# Shaping a minibinder against a CBS domain protein

The target is a CBS domain-containing protein from Rhodospirillales. The site is a largely helical surface, where a hydrophobic patch is bordered by charged side chains and an arginine-bearing loop.

Target sequence: MTVVSEVLNRKGHNVASILPSESIRTAARTLTDRRIGALVVCDRRGRLAGILSERDIVRAVAMHGADALDMPVEDLMTRQVKTCRPEDTIKDLMQMMTLRRHRHVPVCNEAGDLAGVISIGDAVKARLDEQAHEVAVLKDLALVR

The starting binder is a helical miniprotein of 69 residues: ESEIDRFFRLFRRLRESLERSGPPDEEVDDQFWAFLDAFLRLSEDDFREIAREFERLGFDFSDFDLADQ

Backbone model:
């Protein structure tokens, strides 16, 4: 039963934040440079203000063209962010992600400090890895049909 | 239709949609979440079987994060 903290330990605590006033151009560069799919938006006091994903940026460019790059993050970020805790199970996190259609969820400890971000891809991989250590031959036909 | 058969049917549909040229749309997004719902409905035994098959094939689920670009 894999927990969120184990996934963060495995992928690294490579969490990046950005201010709400920073530009989408800066956000896009950060996502690309860090090879991550979402940024946590934190105000100057360190409090969670939202989350901004690659999808949000793609959508903004589709709607506004190149002008999107100069927009502030706060104009495009998701403000109602559900978080999870390091001790939550990956299975329960996936259920919440599916229910709310959230592709990225920030991980916050009991003190409210940001510990990382889990993507839906991270969660799926972790669930599959949980089972894959079992030694058994899989049937080839499962994907042919 | 079994849950595992439903899972693979939805998986194939999503893959075919992602392989088409053009920007993803609401239909592709709905297919993604339907696939994920099917994934979550699997029994632990079904899920173990799927996990072994996906490991054998070397499938990388990180593409799902990129598919919502």
């Amino acid at each position: 039963m894999t927990v969120v903290s184990e996934v963060l330990n495995r992928k690294g605590h490579n969490v990046a934040s950005i201010l709400p006033s920073e530009s989408i151009r800066t956000a896009a560069r950060t996502l690309t440079d860090r090879r991550i799919g979402a940024l946590v938006v934190c105000d100057r006091r360190g409090r969670l203000a939202g989350i901004l994903s690659e999808r949000d940026i793609v959508r903004a460019v589709a709607m506004h063209g190149a002008d999107a790059l100069d927009m502030p993050v706060e104009d495009l970020m998701t403000r109602q962010v559900k978080t999870c805790r390091p001790e939550d199970t990956i299975k329960d996190l996936m259920q919440m992600m599916t229910l709310r259609r959230h592709r990225h969820v920030p991980v916050c400890n009991e003190a409210g400090d940001l510990a990382g971000v889990i993507s839906i891809g991270d969660a799926v991989k972790a669930r599959l890895d949980e089972q894959a250590h079992e030694v058994a031959v899989l049937k080839d036909l499962a994907l042919v049909r | 239709e079994s849950e595992i058969d439903r899972f693979f049917r939805l998986f194939r549909r999503l893959r075919e949609s992602l392989e088409r040229s053009g920007p993803p749309d609401e239909e592709v997004d709905d297919q993604f979440w339907a696939f994920l719902d099917a994934f979550l409905r699997l029994s632990e035994d079904d899920f173990r079987e799927i996990a072994r098959e996906f490991e054998r094939l070397g499938f990388d689920f990180s593409d799902f994060d990129l598919a919502d670009q």

Nothing here is measured; every structure and every effect is computed. Each trial makes replacements in the binder and compares the result with the reference, the best design so far.

## Asp29→Glu + Ala51→Leu

Is this variant expected to bind the target worse?

Prediction: No, about equally, so the starting design remains the reference. Asp29, in helix 2, forms salt bridges with the target's Arg55, Arg101 and Arg103; the longer glutamate keeps all but Arg101. In helix 3, Leu51 retains alanine's contact with target Gln131 but loses Leu128. The binder shifts, with no net benefit.

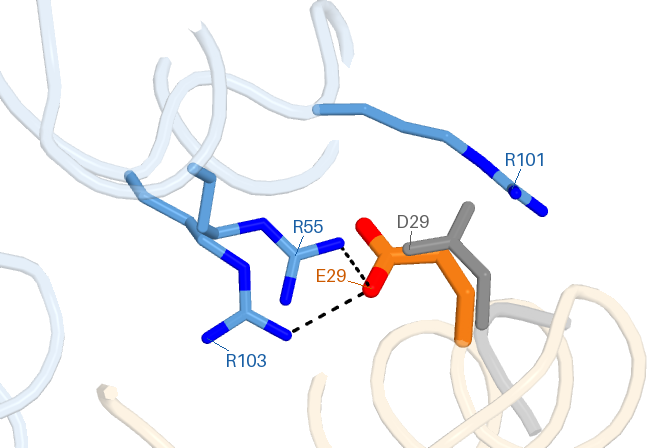
Asp29→Glu beside target Arg55, Arg101 and Arg103, with the old side chain gray, the new one orange and target residues blue. Only one of the repeated predictions is pictured each time, with dashes for its possible hydrogen bonds; the discussion ignores those that don't recur across predictions.

## Phe47→Tyr + Leu66→Val

Is this pair likely to be harmful to binding?

Prediction: No, likely neutral, and the reference stays. Phe47, in helix 3, lies against the target's Arg127, Leu128 and Gln131. Tyrosine adds a hydroxyl and loses the Leu128 contact. Loop position 66 makes no lasting contact as either leucine or valine.

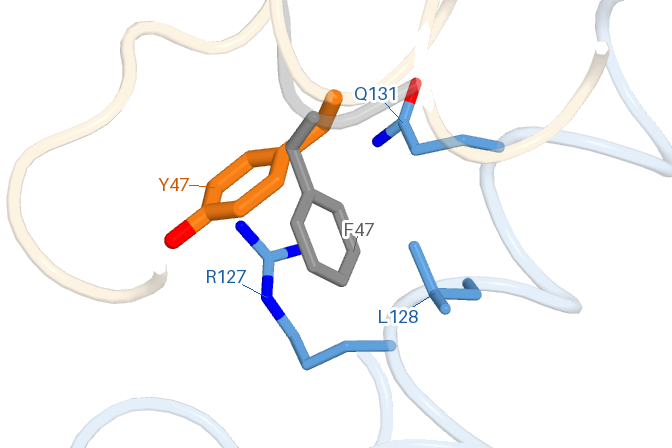
Phe47→Tyr with target Arg127, Leu128 and Gln131.

## Phe11→Asn + Glu44→Met

What is the likely effect of these replacements?

Prediction: Likely a loss in binding, so neither is kept. The variant cannot be placed reliably on the target. Methionine lacks the charge with which Glu44, in helix 3, pairs with target Lys91 and Arg127. Phe11, in helix 1, has no lasting target contact, but a polar residue there could weaken the binder's fold. Either might be responsible.

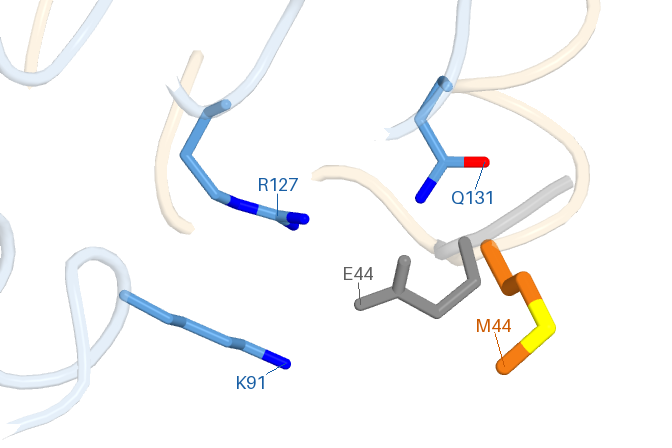
Glu44→Met overlaid on the reference pose, with target Lys91, Arg127 and Gln131.

## Asp65→Asn + Asp68→Gly

What does this pair mean for target engagement?

Prediction: Probably no change in engagement, and the reference stands. Asp65, in helix 4, hydrogen-bonds to the target's Ser119 and the backbone of Gly121, while Asp68, in the tail, pairs with target Arg103. The binder shifts and these interactions vanish, leaving Gly68 just grazing target Glu54. Such polar contacts may contribute little because water competes for them.

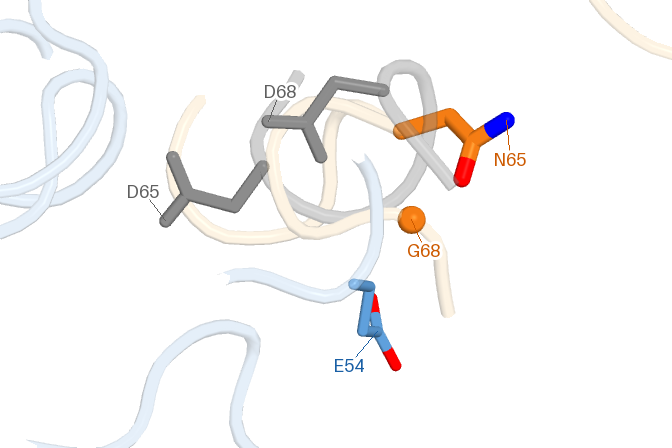
Asp68→Gly and Asp65→Asn near target Glu54, with the old binder overlaid on the new pose.

## Glu44→Arg + Glu49→Leu

Do these replacements compromise recognition of the target?

Prediction: Yes, recognition is compromised, and both are dropped. No dependable binding arrangement emerges. Arg44 brings positive charge to where glutamate meets the target's Lys91 and Arg127, so repulsion is plausible. Glu49, also in helix 3, has no lasting target contact, though its replacement may contribute.

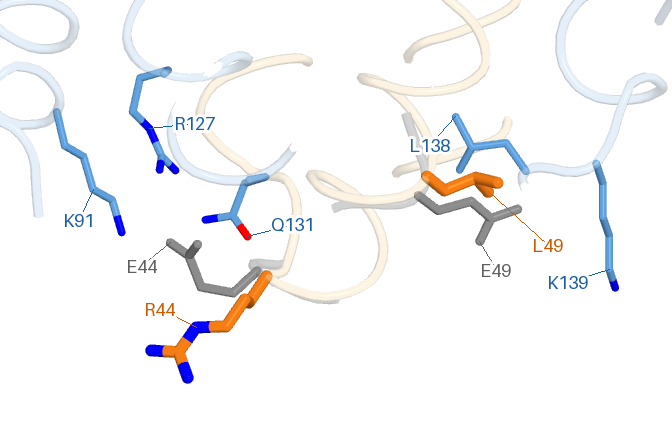
Glu44→Arg and Glu49→Leu overlaid on the reference pose, with target Lys91, Arg127, Gln131, Leu138 and Lys139.

## Phe8→Ala + Leu36→Met

Is this variant expected to bind the target worse?

Prediction: No, far better, and it becomes the reference. Leu36, in helix 2, contacts only the target's Ile120; methionine also reaches Met94, Thr98 and Val124. Its long, flexible side chain plausibly fills the hydrophobic patch more completely. Position 8, in helix 1, stays off the interface, but Ala8 could alter the binder's internal packing and share the credit.

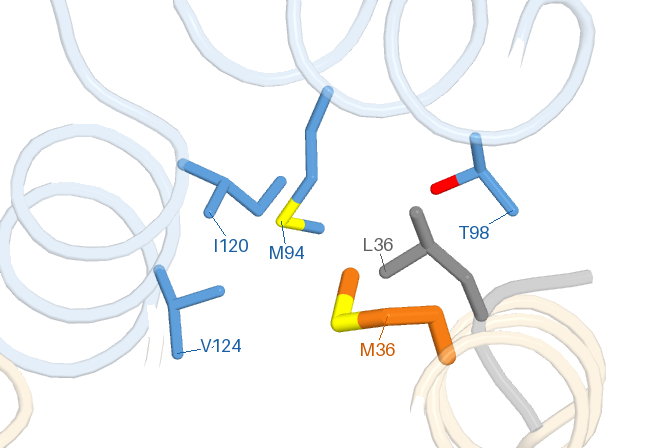
Leu36→Met among target Met94, Thr98, Ile120 and Val124.

## Glu44→Asn + Phe64→Trp

Is this pair likely to be harmful to binding?

Prediction: Yes, likely harmful, so it is set aside. Asn44 loses the salt bridge to target Lys91 and only brushes Arg127. Phe64, in helix 4, rests on target Val124 and hydrogen-bonds to Arg103 through its backbone. Tryptophan keeps neither contact and the binder shifts, suggesting that the larger ring may fit poorly.

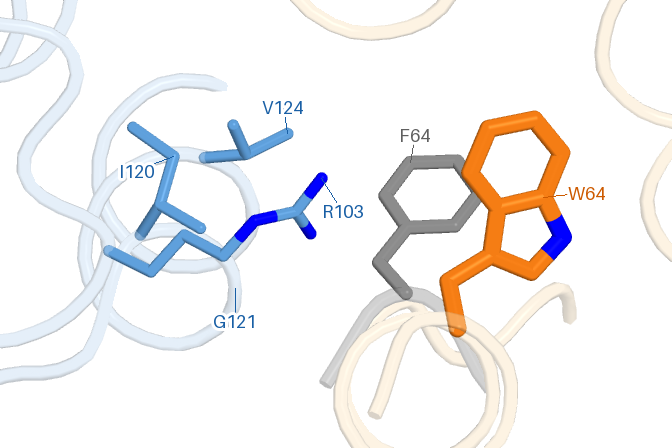
Phe64→Trp with target Arg103, Ile120, Gly121 and Val124.

## Phe47→Leu + Phe61→Tyr

What is the likely effect of these replacements?

Prediction: Likely a gain in binding, and both enter the reference. Tyr61, in helix 4, covers the same target residues as phenylalanine: Gly121, Val124, Lys125 and Leu128. The smaller Leu47 retains only Gln131. Nearby, the binder's Phe39 gains target Arg127, Arg48 pairs with Glu134, and Glu44 trades Lys91 for a hydrogen bond to Gln131. These adjustments may help, but the replaced residues' own contacts do not explain the gain.

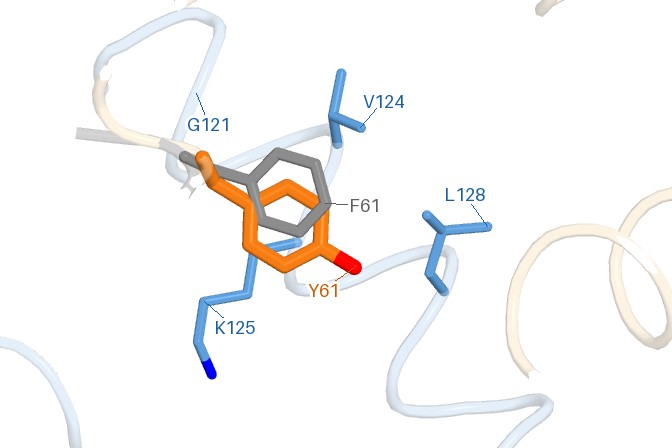
Phe61→Tyr against target Gly121, Val124, Lys125 and Leu128.

## Leu47→Glu + Glu55→Ala

What does this pair mean for target engagement?

Prediction: Probably no change in engagement, so the reference holds. Glu47 adds a salt bridge to target Arg127 and a hydrogen bond to Gln131, while Ala55, in helix 3, gives up a marginal contact with Ala132. The binder's Phe39 loses target Val124 and its Glu44 loses the bond to Gln131, perhaps cancelling the additions.

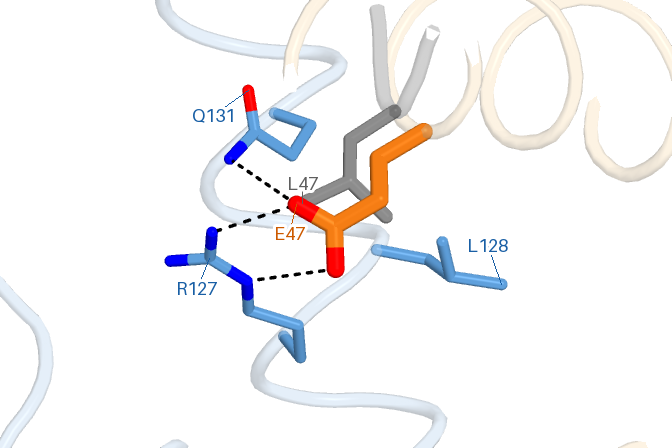
Leu47→Glu with target Arg127, Leu128 and Gln131.

## Leu40→Ile + Asp65→Ala

Do these replacements compromise recognition of the target?

Prediction: No, recognition is essentially unaffected, and neither is adopted. In helix 2, isoleucine preserves Leu40's contacts with the target's Met94, Gln95 and Thr98, as befits a similarly sized hydrophobic residue. Ala65 cannot hydrogen-bond to target Ser119, again suggesting that this bond is dispensable.

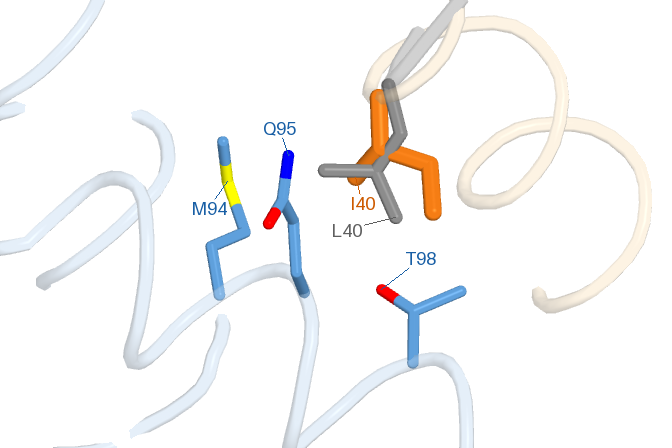
Leu40→Ile against target Met94, Gln95 and Thr98.

## Phe32→Met + Asp37→Asn

Is this variant expected to bind the target worse?

Prediction: Yes, worse, and the reference is unchanged. Both positions lie in helix 2. Phe32 spans the target's Arg103 and Ile120, whereas methionine keeps only Arg103. Position 37 merely skims target Thr98 before and after, so losing the broad aromatic face is the likelier cause.

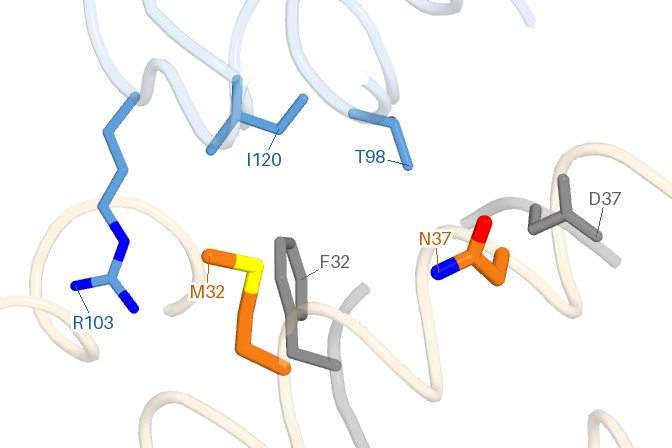
Phe32→Met and Asp37→Asn with target Thr98, Arg103 and Ile120.

## Phe32→Glu + Tyr61→Asp

Is this pair likely to be harmful to binding?

Prediction: Yes, likely very harmful, and it is discarded. Glu32 forms salt bridges with target Arg55 and Arg103 but abandons Ile120. Asp61 loses tyrosine's whole footprint, from target Gly121 to Leu128, and the binder shifts. New charge pairs apparently cannot make up for uncovering this hydrophobic surface.

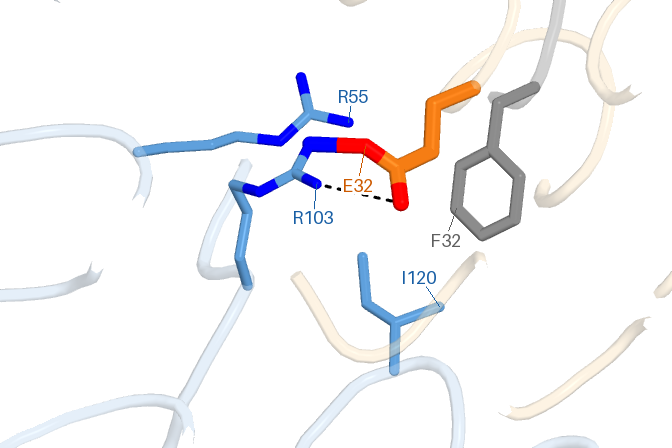
Phe32→Glu with target Arg55, Arg103 and Ile120.

## Ala51→Lys + Asp68→Asn

What is the likely effect of these replacements?

Prediction: Likely a gain in binding, making this the new reference. Lys51 keeps alanine's contact with target Leu128 and adds a salt bridge to Asp129. Lysine suits such a boundary, with a hydrocarbon stem and a charged tip. The binder's Leu47 also gains target Arg127 and Leu128. Position 68 now lacks a lasting contact with either side chain, so Lys51 is the more plausible contributor.

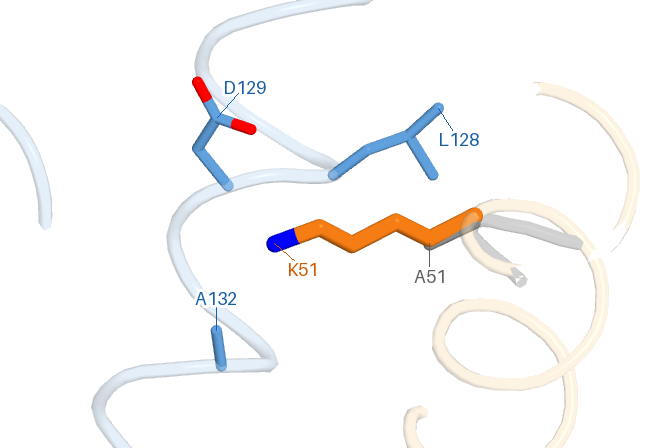
Ala51→Lys with target Leu128, Asp129 and Ala132, the old binder overlaid on the new pose.

## Asp29→Val + Glu44→Asp

What does this pair mean for target engagement?

Prediction: Probably weaker engagement, so the reference stays. Uncharged Val29 forfeits the salt bridges to the target's Arg55, Arg101 and Arg103. Glu44 by now only grazes target Gln131; aspartate leans on it and pairs with Arg127, but sits near the like-charged Glu134. Lost attraction and added repulsion could both matter.

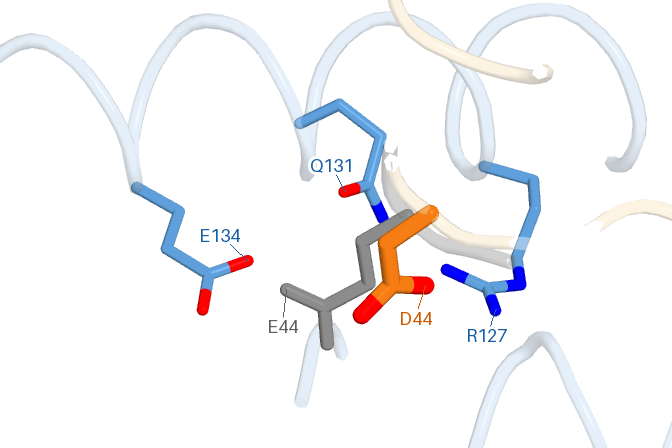
Glu44→Asp with target Arg127, Gln131 and Glu134.

## Asp30→Arg + Leu66→Lys

Do these replacements compromise recognition of the target?

Prediction: No, recognition is about the same, and neither is carried forward. Arg30, in helix 2, gives up aspartate's salt bridge to target Arg101. Lys66, like leucine, only brushes target Arg55 and Arg103. Tolerance of a charge reversal suggests that position 30 is peripheral.

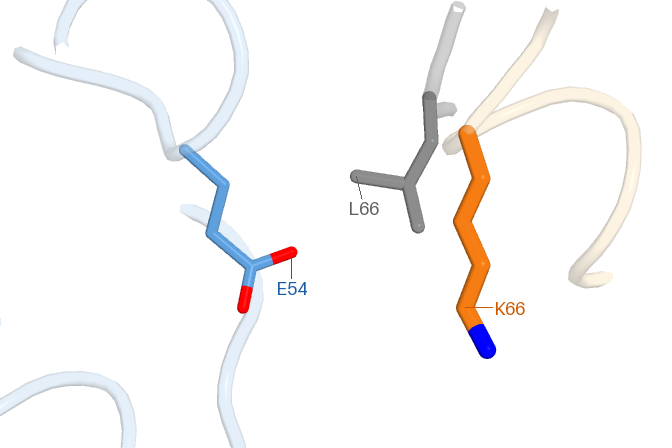
Leu66→Lys near target Glu54.

## Leu40→Glu + Tyr61→Leu

Is this variant expected to bind the target worse?

Prediction: Yes, far worse, and it is not kept. Glu40 loses the target's Met94, Gln95 and Thr98, Leu61 loses all of tyrosine's contacts, and the binder sits differently altogether. A charge is probably ill suited to the surface at Met94, and leucine may be too small to stand in for the ring, but the effects cannot be separated.

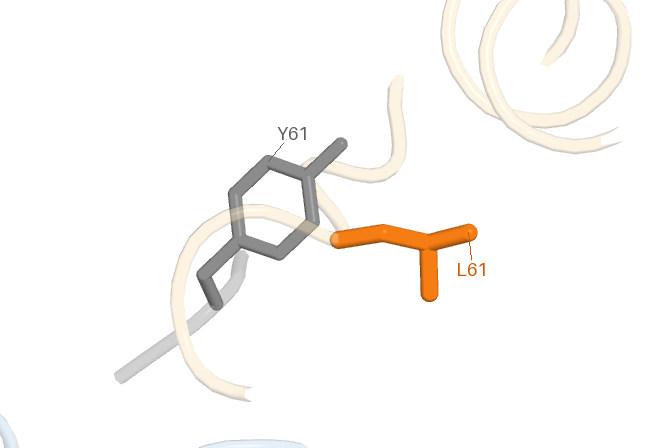
Tyr61→Leu with the old binder overlaid on the new pose and no target residue close enough to draw.

## Phe64→Tyr + Leu66→Phe

Is this pair likely to be harmful to binding?

Prediction: Yes, likely harmful, and the reference stands. Tyr64 loses phenylalanine's contacts with target Gly121 and Val124, along with its backbone bond to Arg103. Phe66 loses leucine's faint contacts with target Arg55 and Arg103. Together with the tryptophan trial, this suggests little spare room at position 64, though neither trial isolates it.

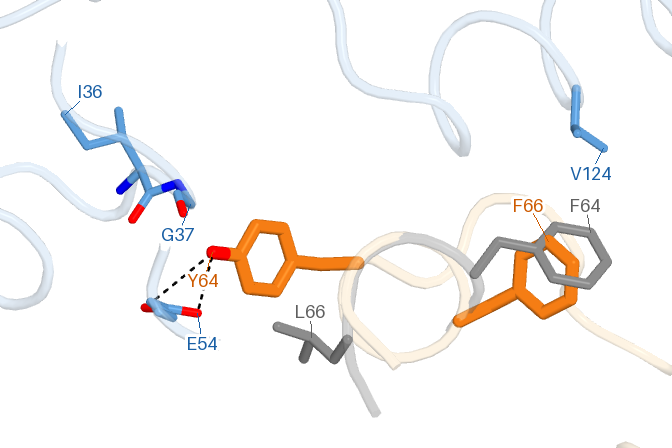
Phe64→Tyr and Leu66→Phe with target Ile36, Gly37, Glu54 and Val124, the old binder overlaid on the new pose.

## What this target wants from a binder

The best design carries Phe8→Ala + Leu36→Met + Phe47→Leu + Ala51→Lys + Phe61→Tyr + Asp68→Asn. It is predicted to bind far better than the starting design, with a confidently modelled interface.

Final sequence: ESEIDRFARLFRRLRESLERSGPPDEEVDDQFWAFMDAFLRLSEDDLREIKREFERLGFDYSDFDLANQ

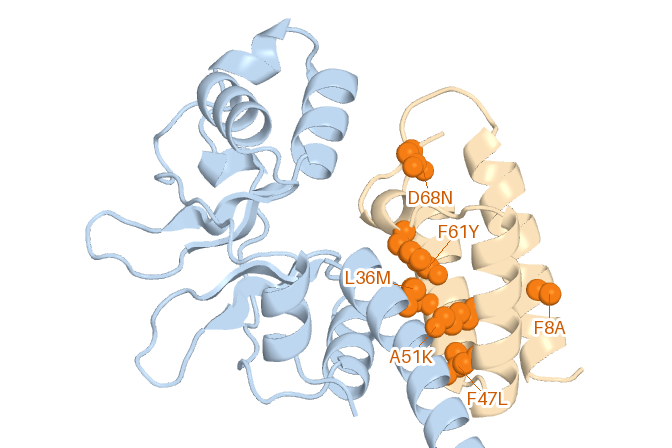
The final complex, with the target pale blue, the binder pale orange and side chains that differ from the start as orange spheres.

Because replacements come in pairs, preferences at single positions are inferences. The predictions chiefly favor hydrophobic coverage of the target's Met94, Ile120, Val124 and Leu128. On the binder, that means phenylalanine at 32 and 64, methionine at 36, leucine or isoleucine at 40, and an aromatic ring at 61. The binder's Trp33, Phe39 and Phe54, never varied, complete this surface.

At the rim, the predictions favor an acid at binder position 29 facing the target's arginines, and lysine at 51 reaching target Asp129. Glutamate is the cautious choice at 44, since every variant replacing it is predicted to bind worse. Position 47 accepts varied side chains, and the polar contacts at 30, 65 and 68 appear expendable. The changes to avoid are acids at 32, 40 or 61, a smaller side chain at 61 and a larger ring at 64, even when the variant gains salt bridges.